Student: How can an antibody grip a site where greasy side chains sit among acidic ones, on helices and loops, without burying charge unpaired? The target is a DUF1127 domain-containing protein from Roseobacteraceae.

Target sequence: MAYVSETPRVAGGFTPAWFSAMVEAYRIVRIRREAYRRTFNELSAMNDKELADIGLSSLMVRDIARQAAAMAA

Starting antibody Fv: VH: QVQLVQSGAEVKKPGASVKVSCKASGYTSTKALVNWMRQAPGQGLEWMGWILVSSGVTTYADKFQGRVTFTLDTSISTAYMELSRLRSDDTAVYYCARWEESDDDPKDYWGQGTLVTVSS VL: DVVMTQSPLSLPVTLGQPASISCRSSQSLLYSDGNMSLHWYLQKPGQSPQLLIYLASNRASGVPDRFSGSGSGTDFTLKISRVEAEDVGVYYCMQTFGLTRTFGQGTKLEIK

Folding the sequences together gives this model.
């Protein structure tokens, strides 16, 4: 079986796999943090009656925000 | 006043999926939870999970985790429940219910139910 | 998950007489703010369920005052002071402690 040689791309157009993986990991962390903060702020702005009207409690807010982060990425 | 109208009855074979819609009409709040329940023939109510209307955050009952997905299309005020890999014991009436923020008493609205029959 | 156990499962009652339905949870439903995250629903024959009592003791809008709820941590009671024909159906308790919900098995109320 003949070996097929791939010519490495010269500087300017080549992104190493480890760098792409780092950028993706950072993107995921940022997306999760944004989802947590948005959900936490939204629910924390509701008073106890508003939360109870939809079947929630202020004691659930962090858990729901964590769930939002887990779902985002 | 809010009304929830669900999609019509469905007959499915084992292994298939079903997607039930739940459309809200009238004035609705973004501060709302949509719960999904089912009720097998002659049986009690079983909670499947909820979706938070404002953010789309979901919580699923452990029994359905991995088989059920809740989604929203806010442009048409509609929630969806999709249940995959159907079995005969998934035969039930499926309900959506919406708990909604209000200045006075909490508002609790239920759809009319959707019969899903799973048979070979 | 929190398990909800109702009793009785079948409740025949004479019109005009009181009725009482019990619901027990496998853990306390009492939050530190004093609220008990327990609710009661009625499903009349051929209808979707409707909320009767929320947070253990509060009547939902439009619910007659002959319905009352009480409870203590793990033990909850729904009382009907005088049963009317329109009260026929299946009563469910439901918990909202934490992120999940659990219904009791249901109590079928019938007129003798």
């Amino acid at each position: 079986m003949a070996y097929v040689s791939e010519t490495p791309r010269v500087a300017g157009g080549f992104t190493p796999a480890w760098f792409s993986a780092m950028v993706e990991a950072y993107r995921i962390v940022r997306i999760r943090r944004e989802a947590y903060r948005r959900t936490f702020n939204e629910l924390s702005a509701m008073n106890d009656k508003e939360l109870a009207d939809i079947g929630l409690s202020s004691l659930m807010v962090r858990d729901i925000a964590r769930q939002a982060a887990a779902m985002a990425a | 006043q809010v009304q929830l109208v669900q999609s019509g009855a469905e007959v499915k074979k084992p292994g298939a999926s079903v997607k039930v819609s739940c459309k809200a009409s009238g004035y609705t709040s973004t501060k709302a939870l949509v719960n999904w329940m089912r009720q097998a023939p002659g049986q009690g109510l079983e909670w499947m999970g909820w979706i938070l209307v404002s953010s789309g955050v979901t919580t699923y009952a452990d029994k359905f985790q991995g088989r059920v997905t809740f989604t929203l299309d806010t442009s048409i005020s509609t929630a969806y429940m999709e249940l995959s890999r159907l079995r005969s014991d998934d035969t039930a009436v499926y309900y959506c219910a919406r708990w909604e923020e209000s200045d006075d008493d909490p508002k609790d609205y239920w759809g009319q139910g959707t019969l899903v029959t799973v048979s070979s | 998950d929190v398990v909800m156990t109702q009793s009785p499962l079948s409740l025949p009652v004479t019109l005009g007489q009181p009725a009482s339905i019990s619901c027990r949870s496998s853990q306390s439903l009492l939050y530190s703010d004093g609220n008990m995250s327990l609710h009661w629903y009625l499903q009349k024959p051929g209808q979707s369920p409707q909320l009767l009592i929320y947070l253990a003791s509060n009547r939902a809008s439009g619910v007659p005052d002959r319905f009352s709820g009480s409870g203590s941590g793990t033990d909850f009671t729904l009382k009907i002071s005088r049963v009317e024909a329109e009260d026929v159906g299946v009563y469910y308790c439901m918990q909202t402690f934490g992120l999940t919900r659990t219904f009791g098995q249901g109590t079928k109320l019938e007129i003798k």

Tutor: Every structure and binding outcome here is a computational estimate, and none has been measured. Numbering runs sequentially along each chain. At the start, heavy L33, W50, L52 and V57 cover hydrophobic target residues, including L43, I54, L56 and I64, while CDR-H3 lies along target K49 to G55.

Student: True or false: heavy E101→L boosts predicted affinity.

Tutor: False; it goes down. This CDR-H3 glutamate sits near the like charges of target E50 and D53. Leucine removes that repulsion and gains a backbone hydrogen bond with target D53, but heavy S102 and D104 lose their bonds to target K49, and heavy P106 leaves target D53. Those losses probably outweigh the relief.

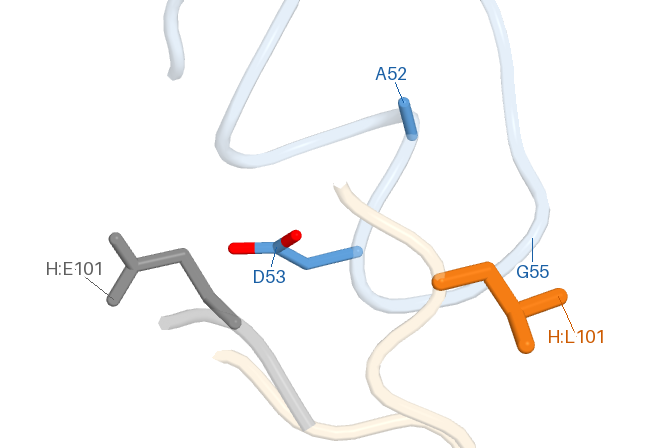
Heavy E101→L near target A52, D53 and G55, with the old binder overlaid on the new pose, the old side chain gray, the new orange and the target blue. Only one of the repeated predictions is pictured each time, with dashes for its possible hydrogen bonds; some don't hold up in repeat predictions, and the text doesn't count them.

Student: Is the binder worse than its parent, the best design so far, after heavy E100→R with light Y31→M and L55→I?

Tutor: Yes, it is predicted to bind far worse. In the parent, light Y31 rests on target S57 and L59, heavy E100 grazes target D53 and I54, and light L55 makes no steady contact. The variant has no reliable pose, so contacts cannot assign blame.

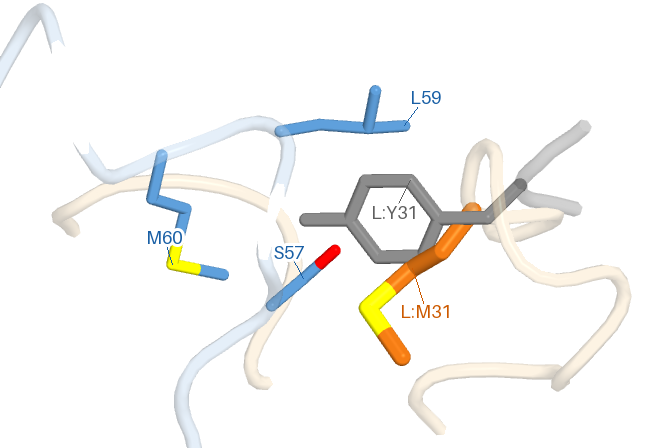
Light Y31→M near target S57, L59 and M60, with the variant overlaid on the earlier pose.

Student: In what direction, if any, do heavy W99→I and S102→A with light T96→V and G98→F move binding?

Tutor: Predicted binding stays about level, so the parent stays. Heavy I99 keeps target I54 and trades G55 for D53. Heavy A102 retains the backbone bonds to target K49 and D53, and both light positions remain peripheral.

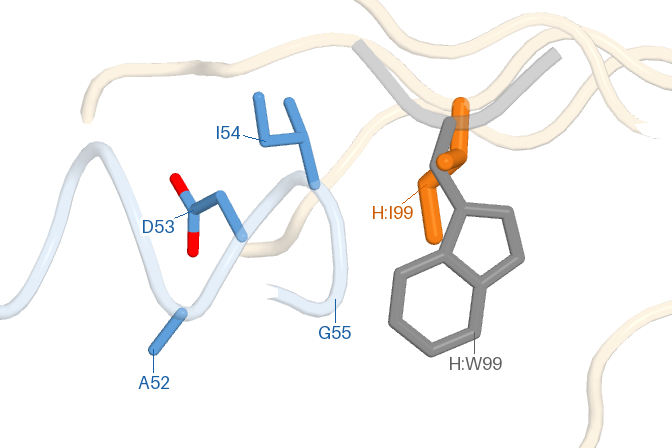
Heavy W99→I beside target A52, D53, I54 and G55.

Student: True or false: heavy K31→R, S55→T and W99→I together raise affinity.

Tutor: True, predicted affinity rises, and this becomes the parent. In CDR-H1, R31 keeps lysine's salt bridge to target E50 and its contact with M46. In CDR-H2, T55, with its extra methyl, settles against target T39 and E42, and heavy S54 also reaches E42. Heavy I99 again meets target D53 and I54. This trial cannot separate their contributions.

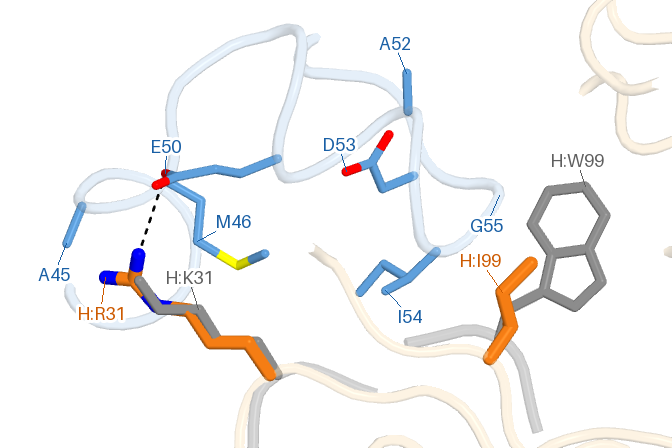
Heavy K31→R and W99→I with target M46, E50, D53 and I54.

Student: Is the binder worse after heavy E101→Y?

Tutor: Yes, far worse in the prediction. Tyrosine gains a backbone bond with target D53 and lies against I54 and G55, but heavy I99 loses target D53 and I54, and heavy T55 loses target T39. In this parent, the ring seems to cost its neighbours their packing.

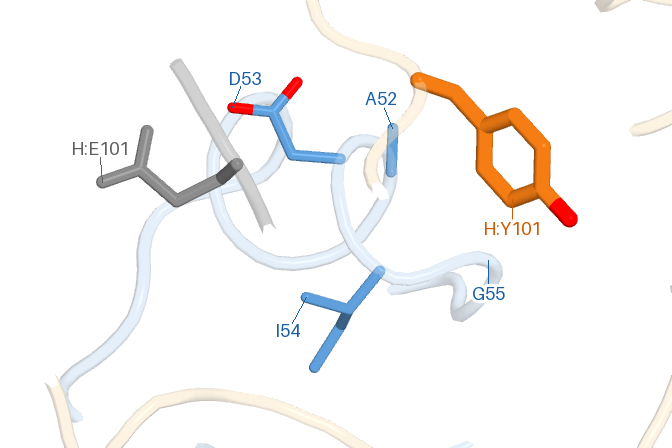
Heavy E101→Y near target D53, I54 and G55, with the old binder overlaid on the new pose.

Student: Which way does binding move with heavy R31→N, S54→R and E100→D plus light Y31→N?

Tutor: Sharply downward, as modelled. Heavy R54 gains a salt bridge to target E42, but heavy N31 offers target E50 a hydrogen bond in place of a salt bridge, and heavy D100 puts negative charge near target D53. Light N31 gives up the ring's packing on target S57, L59 and M60. The pose shifts too, obscuring any single cause.

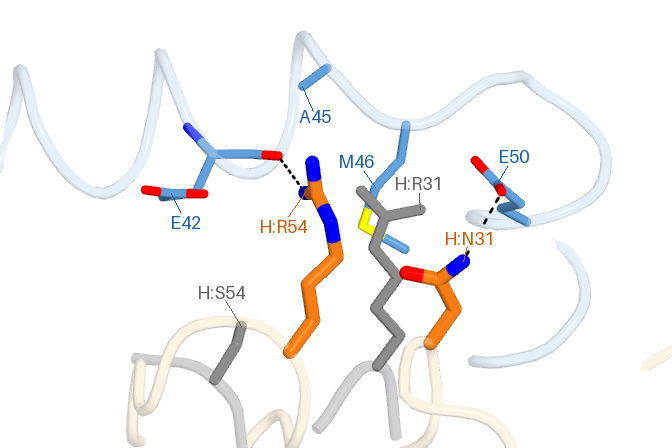
Heavy R31→N and S54→R with target E42, A45, M46 and E50.

Student: True or false: heavy E100→Y strengthens binding.

Tutor: False; computed affinity falls steeply. Where glutamate hardly touches the target, tyrosine packs against D53 and hydrogen-bonds to it. However, heavy I99 again loses target D53 and I54, suggesting that this version of the loop accommodates the ring poorly.

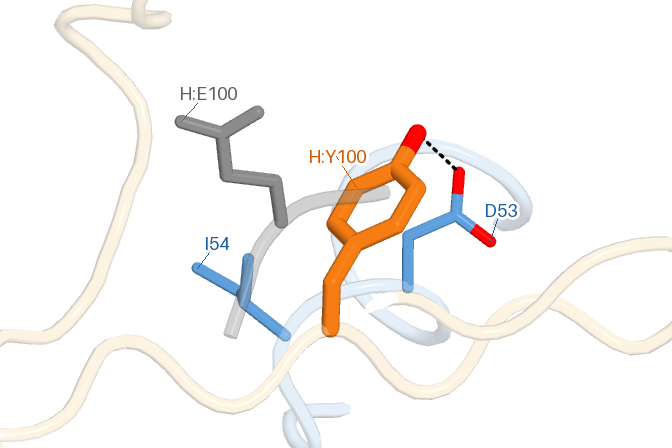
Heavy E100→Y near target D53 and I54, with the old binder overlaid on the new pose.

Student: Do heavy L52→H, S102→E and D103→N with light S32→A make a worse binder?

Tutor: Yes, predicted binding is much weaker, and no dependable pose emerges. Histidine might suit target L43 less well than leucine does, and glutamate might repel target D53, but both are conjectures. The other two positions only brush target K49 and L59 in the parent.

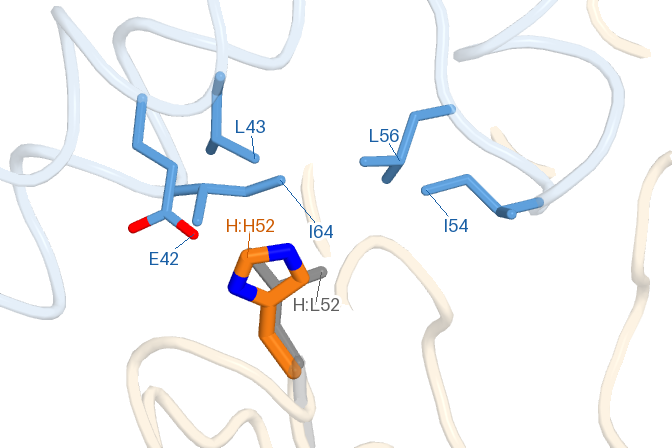
Heavy L52→H among target E42, L43, I54, L56 and I64.

Student: Where does heavy G56→F move binding?

Tutor: It is expected to stay put. Glycine and phenylalanine alike only skim target M71, so the added ring apparently finds little to cover.

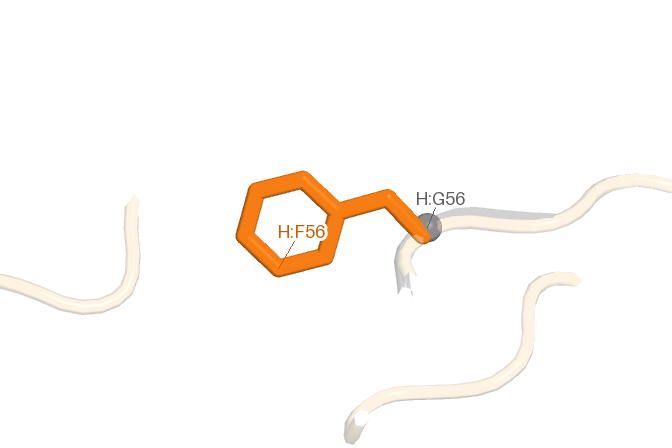
Heavy G56→F, with no target residue close enough to draw.

Student: True or false: heavy S102→G improves affinity.

Tutor: False; predicted affinity stays level. The hydrogen bonds to target K49 and D53 use the binder's backbone, which glycine still supplies.

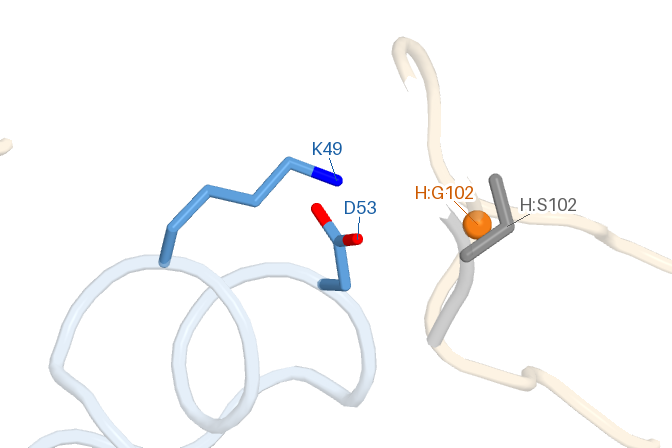
Heavy S102→G beside target K49 and D53.

Student: Is the binder worse after the reversal heavy I99→W?

Tutor: No, it is modelled to bind about the same, and the parent keeps I99. Tryptophan covers target I54 and G55 instead of D53 and I54. The earlier gain therefore probably comes from heavy R31, T55 or both.

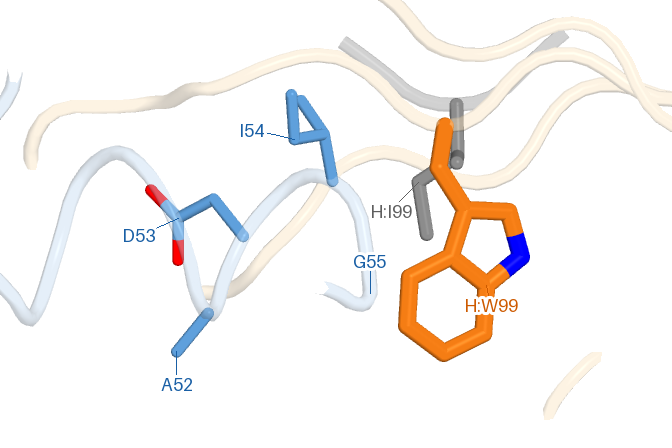
Heavy I99→W beside target A52, D53, I54 and G55.

Student: In what direction does heavy L52→F take binding?

Tutor: Upward, by prediction, and the substitution is carried forward. Phenylalanine keeps leucine's contact with target L43, while nearby heavy T55 gains hydrogen bonds to target R38 and T39. The larger hydrophobic side chain may seat CDR-H2 better against the helix.

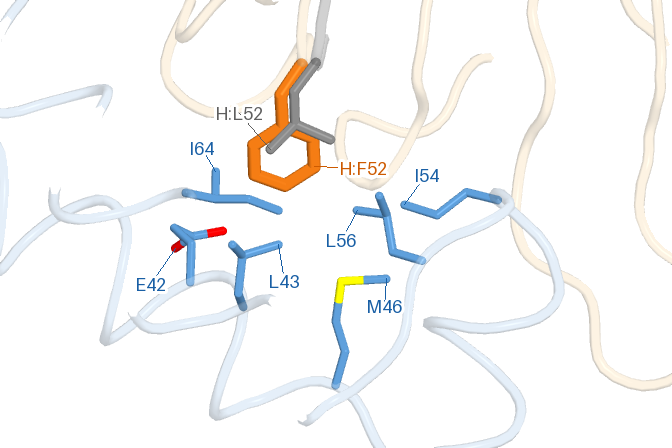
Heavy L52→F among target E42, L43, M46, I54, L56 and I64.

Student: True or false: heavy R31→L increases affinity.

Tutor: False; predicted affinity drops a long way. Leucine still touches target M46 but cannot form the salt bridge with E50. Heavy T55 also loses its bond to target R38, and heavy I99 leaves target D53. Positive charge appears valuable beside this acidic surface.

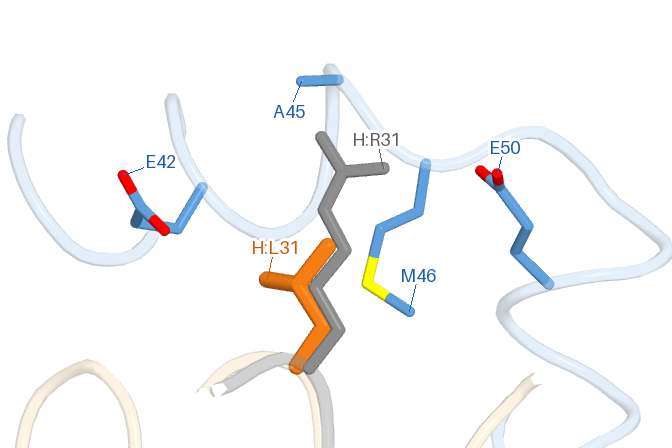
Heavy R31→L near target E42, A45, M46 and E50.

Student: Is the binder worse after heavy A32→S, E100→Y, E101→Y and P106→K?

Tutor: No, it is predicted to bind better and becomes the parent. Two acids leave CDR-H3: Y100 now lies on target D53 and I54, while Y101 covers target I54 and G55 and bonds backbone to backbone with D53. Heavy S32, like alanine, just grazes target I54, and heavy K106 loosens proline's contact with target D53. Heavy R31 loses its bridge to target E50, and the contacts of heavy T55 with target R38's vicinity and heavy I99 with target D53 thin out.

Each tyrosine alone is predicted to hurt an earlier parent badly, so context seems decisive. The contacts do not reveal whether the pairing, the accompanying substitutions or heavy F52 makes the difference.

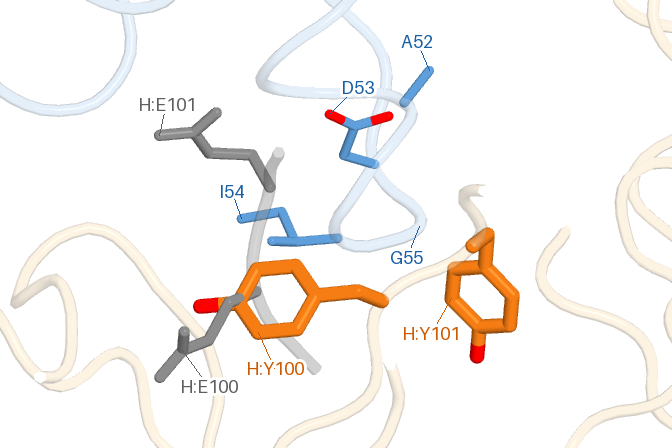
Heavy E100→Y and E101→Y near target D53, I54 and G55, with the old binder overlaid on the new pose.

Student: Which way, if any, does heavy S32→M shift binding?

Tutor: Neither; computed binding holds about steady, and the parent keeps serine. Methionine reaches further to rest on target I54, but the added contact brings no evident benefit.

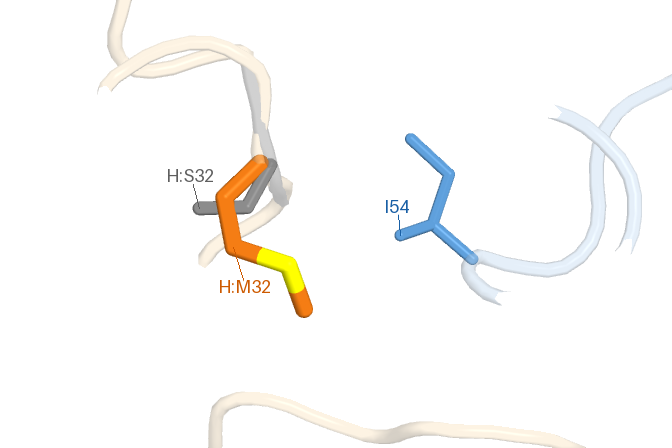
Heavy S32→M beside target I54.

Student: Which design comes out best overall?

Tutor: The one carrying heavy K31→R, A32→S, L52→F, S55→T, W99→I, E100→Y, E101→Y and P106→K, with the light chain unchanged. It is predicted to bind far better than the start.

Final sequence: VH: QVQLVQSGAEVKKPGASVKVSCKASGYTSTRSLVNWMRQAPGQGLEWMGWIFVSTGVTTYADKFQGRVTFTLDTSISTAYMELSRLRSDDTAVYYCARIYYSDDDKKDYWGQGTLVTVSS VL: DVVMTQSPLSLPVTLGQPASISCRSSQSLLYSDGNMSLHWYLQKPGQSPQLLIYLASNRASGVPDRFSGSGSGTDFTLKISRVEAEDVGVYYCMQTFGLTRTFGQGTKLEIK

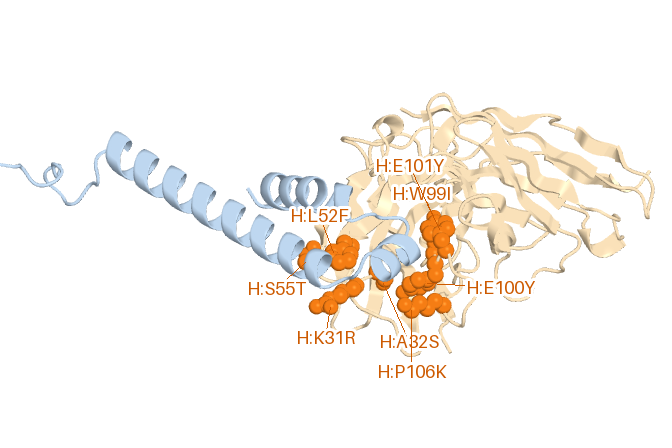
The whole final complex, with the target pale blue, the binder pale orange and side chains that differ from the start as orange spheres.

Student: So what does this target want from a binder?

Tutor: The predictions favor broad hydrophobic cover: heavy F52 on target L43, heavy L33 on target I54 and L56, heavy W50 and V57 with light L99 around target I64, and light Y31 on target S57 and M60. Polar partners border it. Heavy R31 ends up salt-bridged to target E42, heavy S54 and T55 hydrogen-bond to target E42 and T39 respectively, and light R101 holds the backbone of target G55. Over target D53 to G55, they favor heavy Y100 and Y101 together, within the combination that introduces them.

They disfavor removing the positive charge at heavy 31 and, in the parents tried, replacing just one of the glutamates at heavy 100 and 101. Extra bulk at heavy 32, 56 or 99 brings no predicted gain.